Mutating a minibinder against a Pseudomonas tail fiber assembly protein

The target is a tail fiber assembly protein from Pseudomonas, or possibly one domain of it.

Target sequence: MDRYALIELSTELVVNVAIWDGETEWAPEEGVIAIQSDSAQIGHSYVKGEFIAPPAPEDPPLTPEEILAVNEKTKVNLMAQASQAMTPLLVSLQLGNATDAETTSAQAWQAYCRALNLADLTIESPAWPVVPT

Starting binder: GRRRYVEEVEIEFDRDKRILSIRGRFRYEDGRIEEESLTIPIPKGFSPEELYELAEENFSSPEELYREYEYLRR

This is the structural model for those sequences.
Amino acid sequence: MDRYALIELSTELVVNVAIWDGETEWAPEEGVIAIQSDSAQIGHSYVKGEFIAPPAPEDPPLTPEEILAVNEKTKVNLMAQASQAMTPLLVSLQLGNATDAETTSAQAWQAYCRALNLADLTIESPAWPVVPT
Amino acid sequence: GRRRYVEEVEIEFDRDKRILSIRGRFRYEDGRIEEESLTIPIPKGFSPEELYELAEENFSSPEELYREYEYLRR
Repeated sequence: MDRYALIELSTELVVNVAIWDGETEWAPEEGVIAIQSDSAQIGHSYVKGEFIAPPAPEDPPLTPEEILAVNEKTKVNLMAQASQAMTPLLVSLQLGNATDAETTSAQAWQAYCRALNLADLTIESPAWPVVPT
Repeated sequence: GRRRYVEEVEIEFDRDKRILSIRGRFRYEDGRIEEESLTIPIPKGFSPEELYELAEENFSSPEELYREYEYLRR
């Protein structure tokens, strides 16, 4: 018993598989040919004597719950980054010796955090604000 | 790499042509549906073991296929 791919000639696609000894009286349906192959699968193309696998399926889209979870994690990480950057700036402001550059930087980080809080977490690509310098 | 499982298996024997047809419907964990089929022109003296071995290559549930095959042999 050998494995045969059954190829629909109109589409050049493998549409079925037969297990056949090559001797039992049988033929594929009209418009179909049988080619011996141990590996060809339904959905493969048969072109110029070669079996070609279809493209791999893409991953499914994320669910709304998965989108939100990924974005919440991203937001937490960005907020942590911002808090770490602001800590020395806040110390300077509290001690009353902040430079003009430190004050400007603190204002930029505050605007950044406000923008993070406004981001739409329900879409796959939230409009994340640009990190201050 | 996603795992699939057998949703449905149908076995049909065409007595006039002596052809055994097996059709499987498989569902992936992500909800995709795949259909597969196998055609066996039946030689004299074929065995359930031969059918079972072939089914293992194409189906997740060969025990279900073997049970249906025994019914058709009656």

All structures and outcomes described here are computed predictions, not laboratory measurements.

The first variant changes binder threonine 39 to glutamine, and predicted affinity decreases sharply. In the starting design, our first baseline, Thr39 sits on the binder's third strand. It pairs its backbone with target Val17 and Ile19, hydrogen-bonds to target Asn16 and rests against target Ala18. With glutamine, the binder cannot be placed reliably on the target. A long, flexible polar side chain may be a poor substitute for compact, strand-friendly threonine.

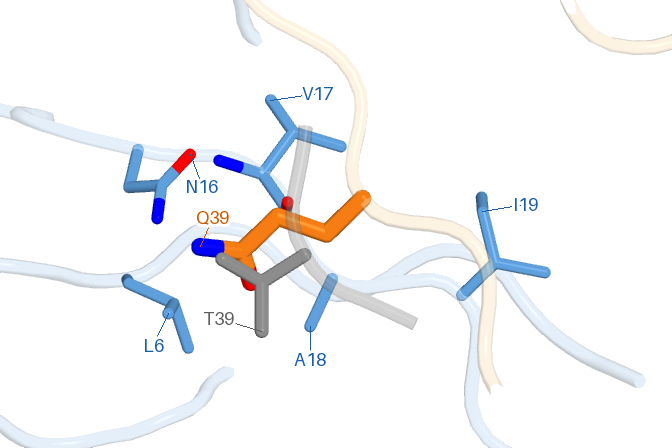
Threonine 39 to glutamine, with the old side chain in gray, the new one in orange, and target residues including Asn16, Val17, Ala18 and Ile19 in blue. The close-ups each come from a single predicted structure, whose polar contacts are dashed; a bond that most other predictions lack is treated as absent in the text.

Further along that strand, proline 41 to aspartate is strongly disfavored by the calculation. Pro41 lies against target Trp20 and Trp26, whereas the variant has no dependable bound structure. A likely reason is the cost of pulling a charged carboxylate out of water and setting it beside these aromatic rings.

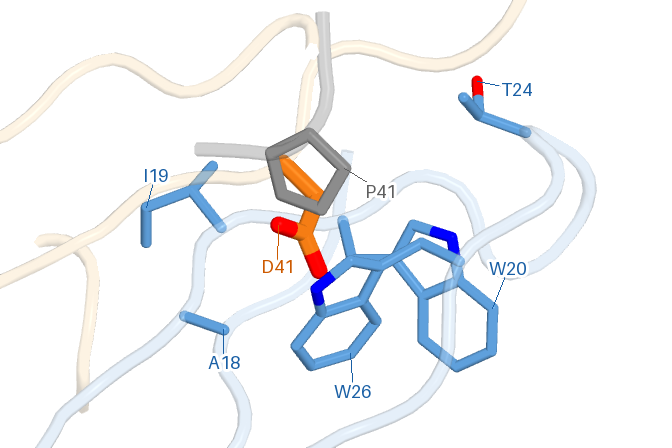
Proline 41 to aspartate, with target Trp20, Thr24 and Trp26.

Changing proline 41 to isoleucine is predicted to boost binding. Ile41 keeps the contacts with the target's Trp20 and Trp26, reaches its Thr24, and adds a backbone hydrogen bond to its Ile19. Unlike proline, isoleucine has a backbone NH to donate, so it plausibly extends the strand pairing while covering more of the tryptophan patch. This variant becomes the baseline.

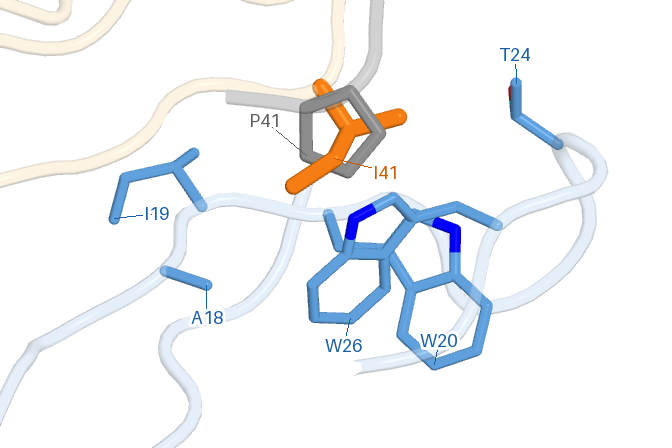
Proline 41 to isoleucine, with target Ile19, Trp20, Thr24 and Trp26.

The next variant combines threonine 39 to tyrosine, isoleucine 40 to valine and isoleucine 41 to phenylalanine. Predicted affinity decreases steeply. In the baseline, Thr39 and Ile41 pair with the target's strand while Ile40 leans on target Ile19, but the variant yields no convincing complex. The aromatic rings may crowd the paired strands, although the effect cannot be assigned to any one mutation.

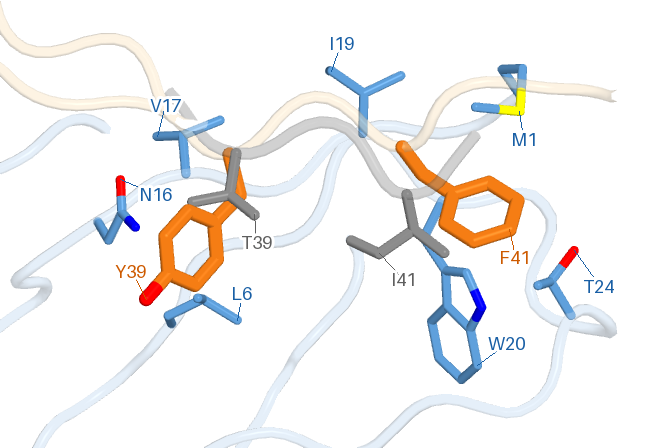
Isoleucine 41 to phenylalanine and threonine 39 to tyrosine, with target Asn16, Val17, Ile19 and Trp20.

In the binder's first helix, proline 48 to glycine leaves predicted affinity about the same. Neither residue makes lasting contact with the target, which may explain why swapping a rigid residue for a flexible one matters so little. The baseline keeps Pro48.

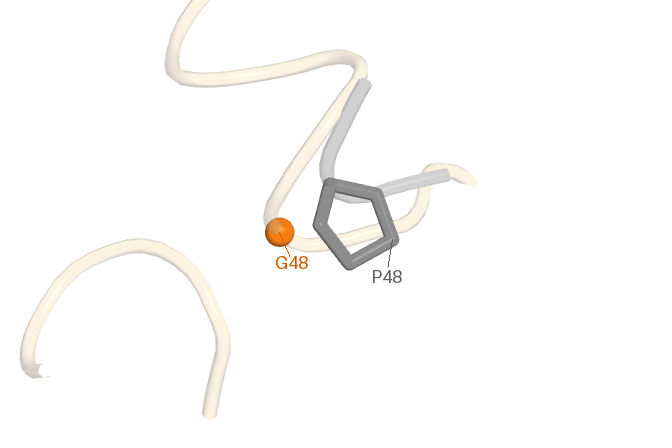
Proline 48 to glycine, with no target residue close enough to draw.

Phenylalanine 46 to tyrosine, in a binder loop, is neither favored nor disfavored by the calculation. Either ring sits against target Met1, and the added hydroxyl finds no evident partner on the target. The mutation is not kept.

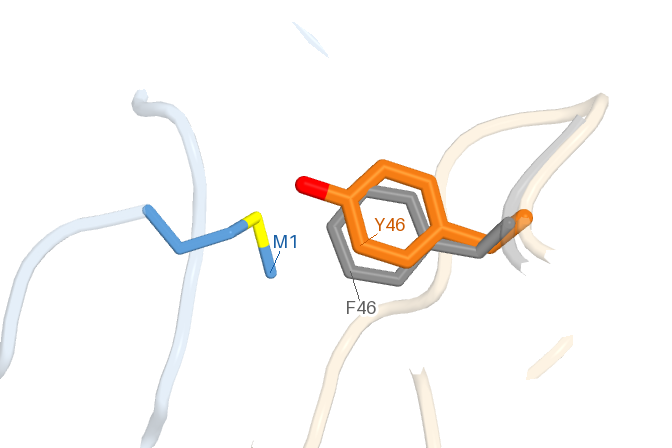
Phenylalanine 46 to tyrosine, with target Met1.

Mutating isoleucine 41 to alanine is predicted to diminish binding. Alanine retains the backbone hydrogen bond to target Ile19 and still meets target Trp20 and Trp26, but no longer reaches Thr24. Because the backbone bond survives, isoleucine's larger nonpolar surface appears to contribute in its own right.

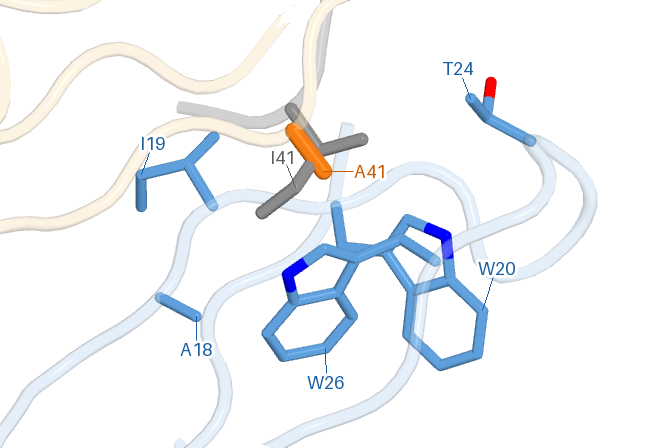
Isoleucine 41 to alanine, with target Ile19, Trp20, Thr24 and Trp26.

When aspartate 30 to leucine, serine 37 to tryptophan and threonine 39 to leucine are made together, predicted affinity decreases. Loop residue 30 leaves target Pro60 and only grazes target Leu62 and Glu66. On the third strand, Trp37 meets target Ile42 and Leu39 preserves the backbone pairing, but both positions lose their hydrogen bonds to target Asn16. Elsewhere, binder Tyr66 gains contact with target Ile19, while binder Ile41 loses target Thr24. The new nonpolar contacts apparently do not repay these losses, though the mutations cannot be judged separately.

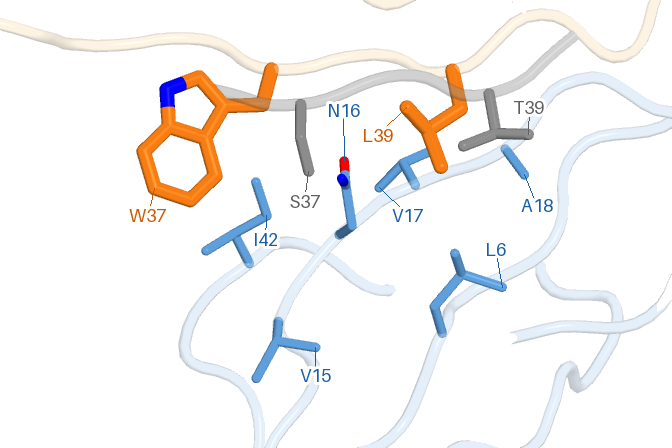
Threonine 39 to leucine and serine 37 to tryptophan, with target Asn16, Val17, Ala18 and Ile42.

Another variant changes the binder's isoleucine 19 to serine, glutamate 36 to methionine and isoleucine 41 to glutamate. It is heavily disfavored by the calculation, and no reliable binding arrangement emerges. In the baseline, binder Ile19 on the second strand only brushes target Trp26, and Glu36 on the third only brushes target Ile42. Ile41 has far more to lose, and a charge there recalls the aspartate variant, so it is the leading suspect, though not an isolated cause.

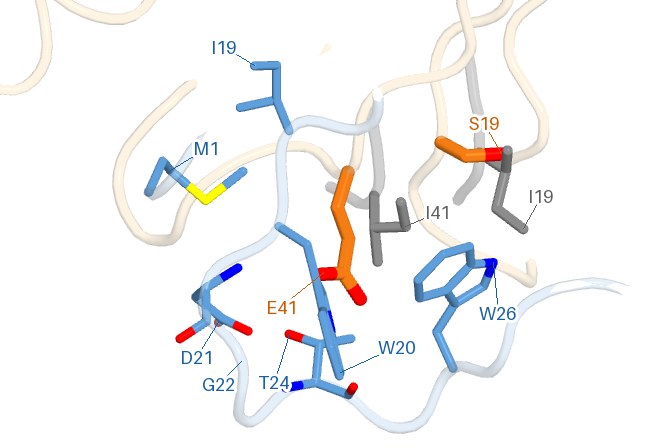
Binder isoleucine 41 to glutamate and isoleucine 19 to serine, with target Trp20, Thr24 and Trp26.

With aspartate 30 to asparagine, predicted affinity is essentially unchanged. Asp30 rests on target Pro60, whereas the neutral asparagine touches and hydrogen-bonds to target Asp59. An amide is a natural partner for a carboxylate, but the exchange of contacts seems to be an even one, and Asp30 stays.

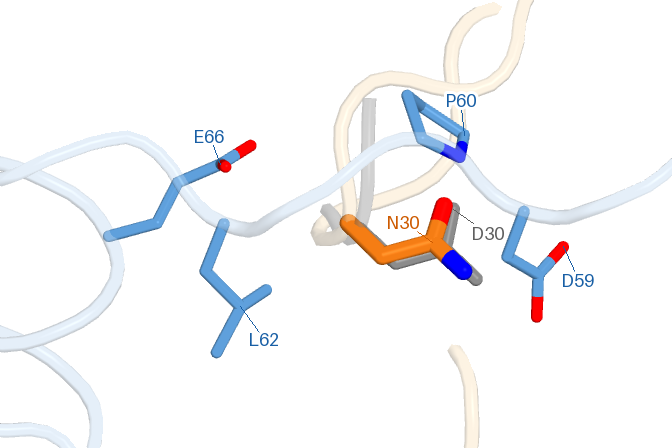
Aspartate 30 to asparagine, with target Asp59, Pro60, Leu62 and Glu66.

On the binder's second strand, arginine 23 to proline is predicted to diminish binding greatly. Arg23 has no persistent contact with the target, yet the variant cannot be docked with any certainty. The effect is probably indirect: proline restricts the backbone and removes an NH, which could disturb the sheet that holds the third strand in place.

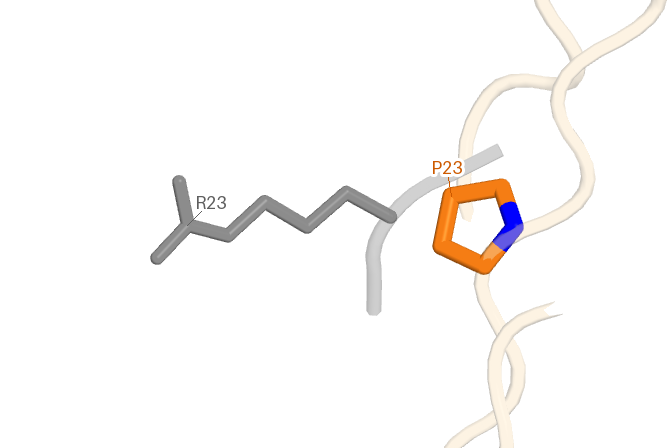
Arginine 23 to proline, with no target residue near enough to show.

Threonine 39 to methionine makes little difference to predicted affinity. Methionine gives up the hydrogen bond to target Asn16, but lies against that residue and Ala18 and keeps the backbone pairing with target Val17 and Ile19. That Asn16 bond therefore looks replaceable, and length alone is unlikely to explain the glutamine result. Nonpolar packing may compensate in a way that glutamine's amide cannot. The baseline retains Thr39.

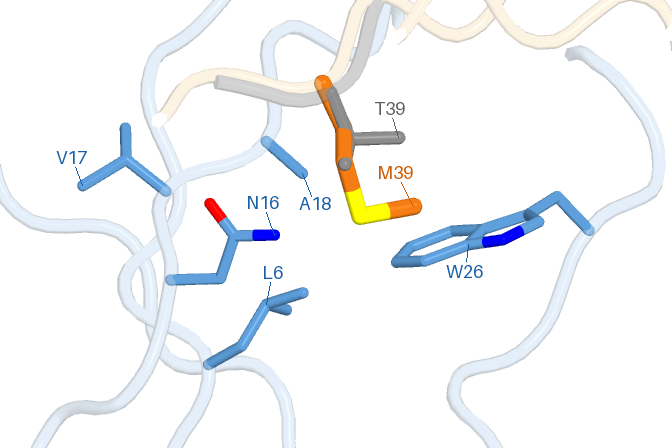
Threonine 39 to methionine, with target Leu6, Asn16, Val17 and Ala18.

For isoleucine 41 to leucine, predicted affinity decreases sharply. Isoleucine's fit against target Trp20, Thr24 and Trp26 gives way to a complex with no well-defined geometry. The two side chains are equal in size and similarly hydrophobic, so shape is the likely difference. Isoleucine branches right next to the backbone, which suits a strand, while leucine branches one carbon further out.

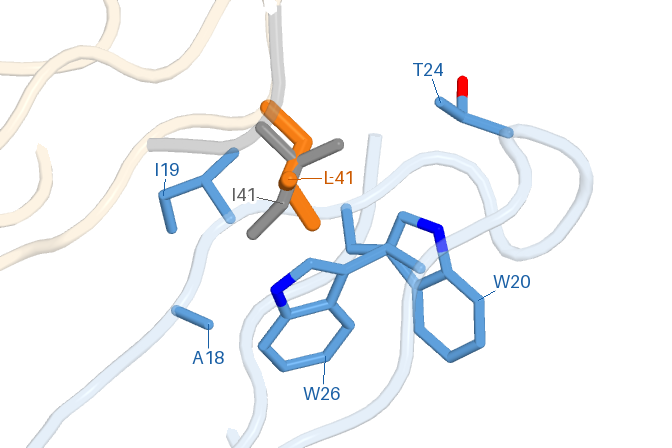
Isoleucine 41 to leucine, with target Ile19, Trp20, Thr24 and Trp26.

The combination of phenylalanine 46 to methionine, proline 48 to glycine and glutamate 56 to lysine is favored by the calculation. Loop residue 46 loses its contact with target Met1, and positions 48 and 56 in the first helix have no stable target contact before or after. The contacts do not explain the gain. Gly48 was neutral alone, but its role in this combination is unknown. All three mutations enter the baseline.

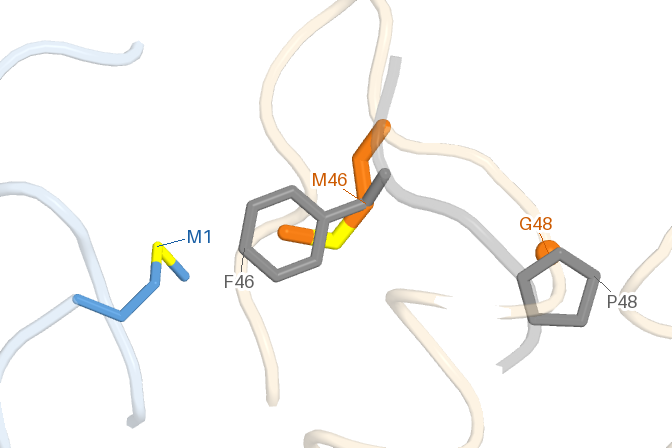
Phenylalanine 46 to methionine and proline 48 to glycine, with target Met1.

Back on the third strand, threonine 39 to methionine, isoleucine 40 to asparagine and isoleucine 41 to valine are together predicted to diminish binding severely. This stretch normally pairs with the target's strand, and the variant has no trustworthy placement. Met39 was tolerated in the previous baseline, so suspicion falls on the other two mutations. Asparagine puts a polar group where Ile40 met target Ile19, and valine offers the target's tryptophans less surface.

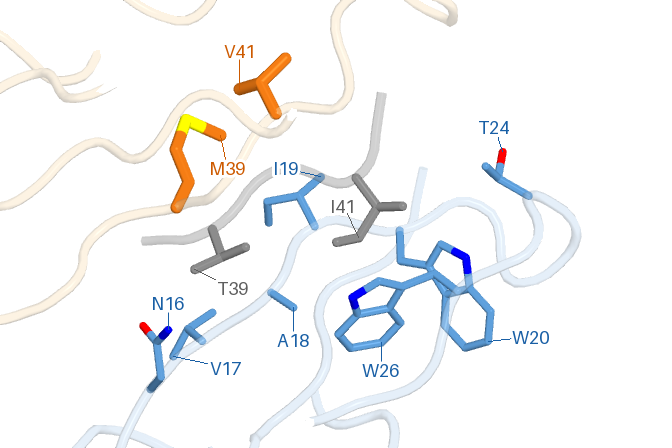
Isoleucine 41 to valine and threonine 39 to methionine, with target Asn16, Ile19, Trp20 and Trp26.

Next come binder isoleucine 19 to valine, isoleucine 42 to methionine and leucine 54 to phenylalanine, and predicted affinity decreases. Val19 still skims target Trp26, and loop residue 42 loses a marginal contact with target Thr24. In the first helix, Phe54 meets target Met1 and Ile19 just as leucine did. The bulkier ring may fit less well, but such small contact changes leave the cause open.

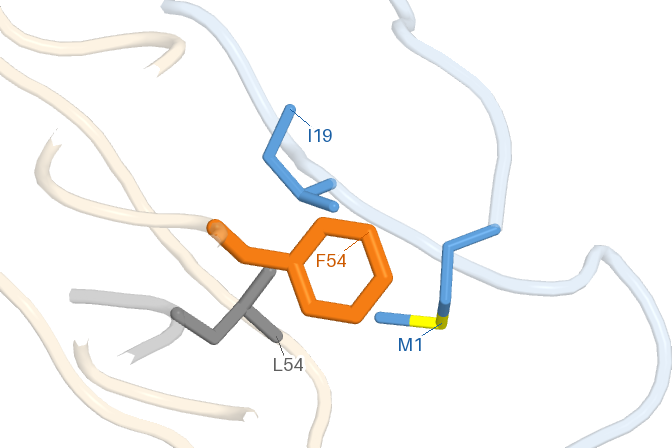
Leucine 54 to phenylalanine, with target Met1 and Ile19.

Isoleucine 41 to serine is strongly disfavored by the calculation. Like alanine, serine keeps the backbone bond to target Ile19 and the contacts with target Trp20 and Trp26, while losing Thr24. Binder Ile19 settles more firmly against target Trp26 without making up the deficit. A small polar side chain seems to suit this largely nonpolar patch even less than a small nonpolar one.

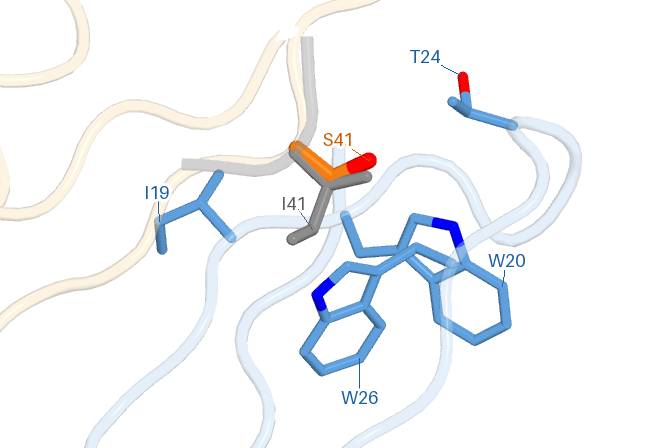
Isoleucine 41 to serine, with target Ile19, Trp20, Thr24 and Trp26.

With glutamate 35 to leucine, earlier in the third strand, predicted affinity increases. Glu35 had no consistent target contact, and leucine only lightly touches target Ile42. Other changes appear around it: binder Ser37 gains a backbone hydrogen bond with target Val17, Asp30 picks up contact with target Pro60 again, and Thr39 loses contact with target Ala18. The benefit may come from longer strand pairing more than from leucine's own contact. This variant becomes the baseline.

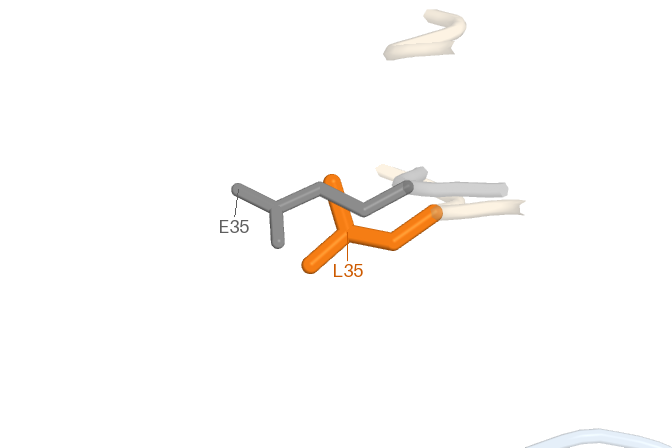
Glutamate 35 to leucine, with no target residue close enough to draw.

Combining serine 60 to aspartate, tyrosine 66 to tryptophan and tyrosine 71 to tryptophan leaves predicted affinity roughly level. Position 60 is in a binder loop and the others are in the second helix, and none engages the target consistently in either form. The backbone bond between binder Ser37 and target Val17 disappears, which cautions against crediting that bond alone for the previous gain. These mutations are not kept.

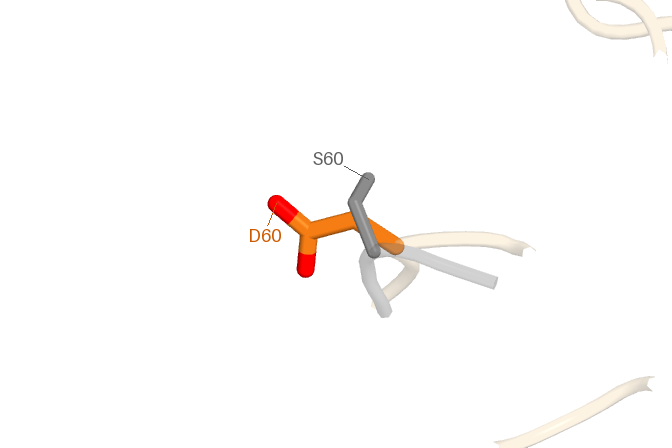
Serine 60 to aspartate, with no target residue near enough to show.

The best design overall carries glutamate 35 to leucine, proline 41 to isoleucine, phenylalanine 46 to methionine, proline 48 to glycine and glutamate 56 to lysine. The calculation favors it strongly over the starting binder and models its interface with confidence.

Final binder: GRRRYVEEVEIEFDRDKRILSIRGRFRYEDGRIELESLTIIIPKGMSGEELYELAKENFSSPEELYREYEYLRR

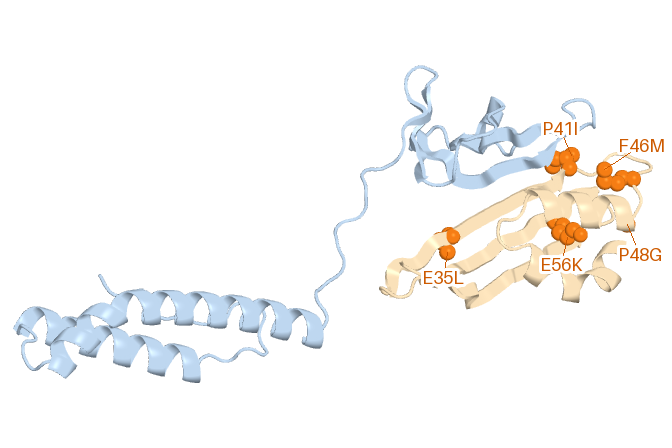
The whole final complex, with the target in pale blue, the binder in pale orange and the side chains that differ from the start as orange spheres.

Against this target, the predictions favor a binder strand that pairs with the target strand running from Val15 to Trp20. Binder residues 37 to 41 carry that interface. Ser37, Thr39 and Ile41 supply the backbone hydrogen bonds to target Val17 and Ile19, while nonpolar Leu38 and Ile40 cover the same stretch. Around this core, binder Pro43 and Leu54 meet target Met1, and Leu54 and Asn58 lie against target Ile19. Binder Asn58 also hydrogen-bonds to target Arg3, and Asp30 rests on target Pro60.

The clearest predicted preference is for isoleucine at position 41, where a nonpolar side chain branched near the backbone fits target Trp20, Thr24 and Trp26. Position 39 accepts threonine or methionine, but not glutamine. Serine at 37 and isoleucine at 40 are reasonable to keep, although they were changed only alongside other residues, and leucine is favored over glutamate at 35. Met46, Gly48 and Lys56 are favored as a set, without an explanation in the contacts.

The predictions argue against small, polar or acidic residues at position 41, and even against leucine there. They also disfavor proline at position 23 in the supporting sheet, and every variant tried that changes several third-strand residues at once.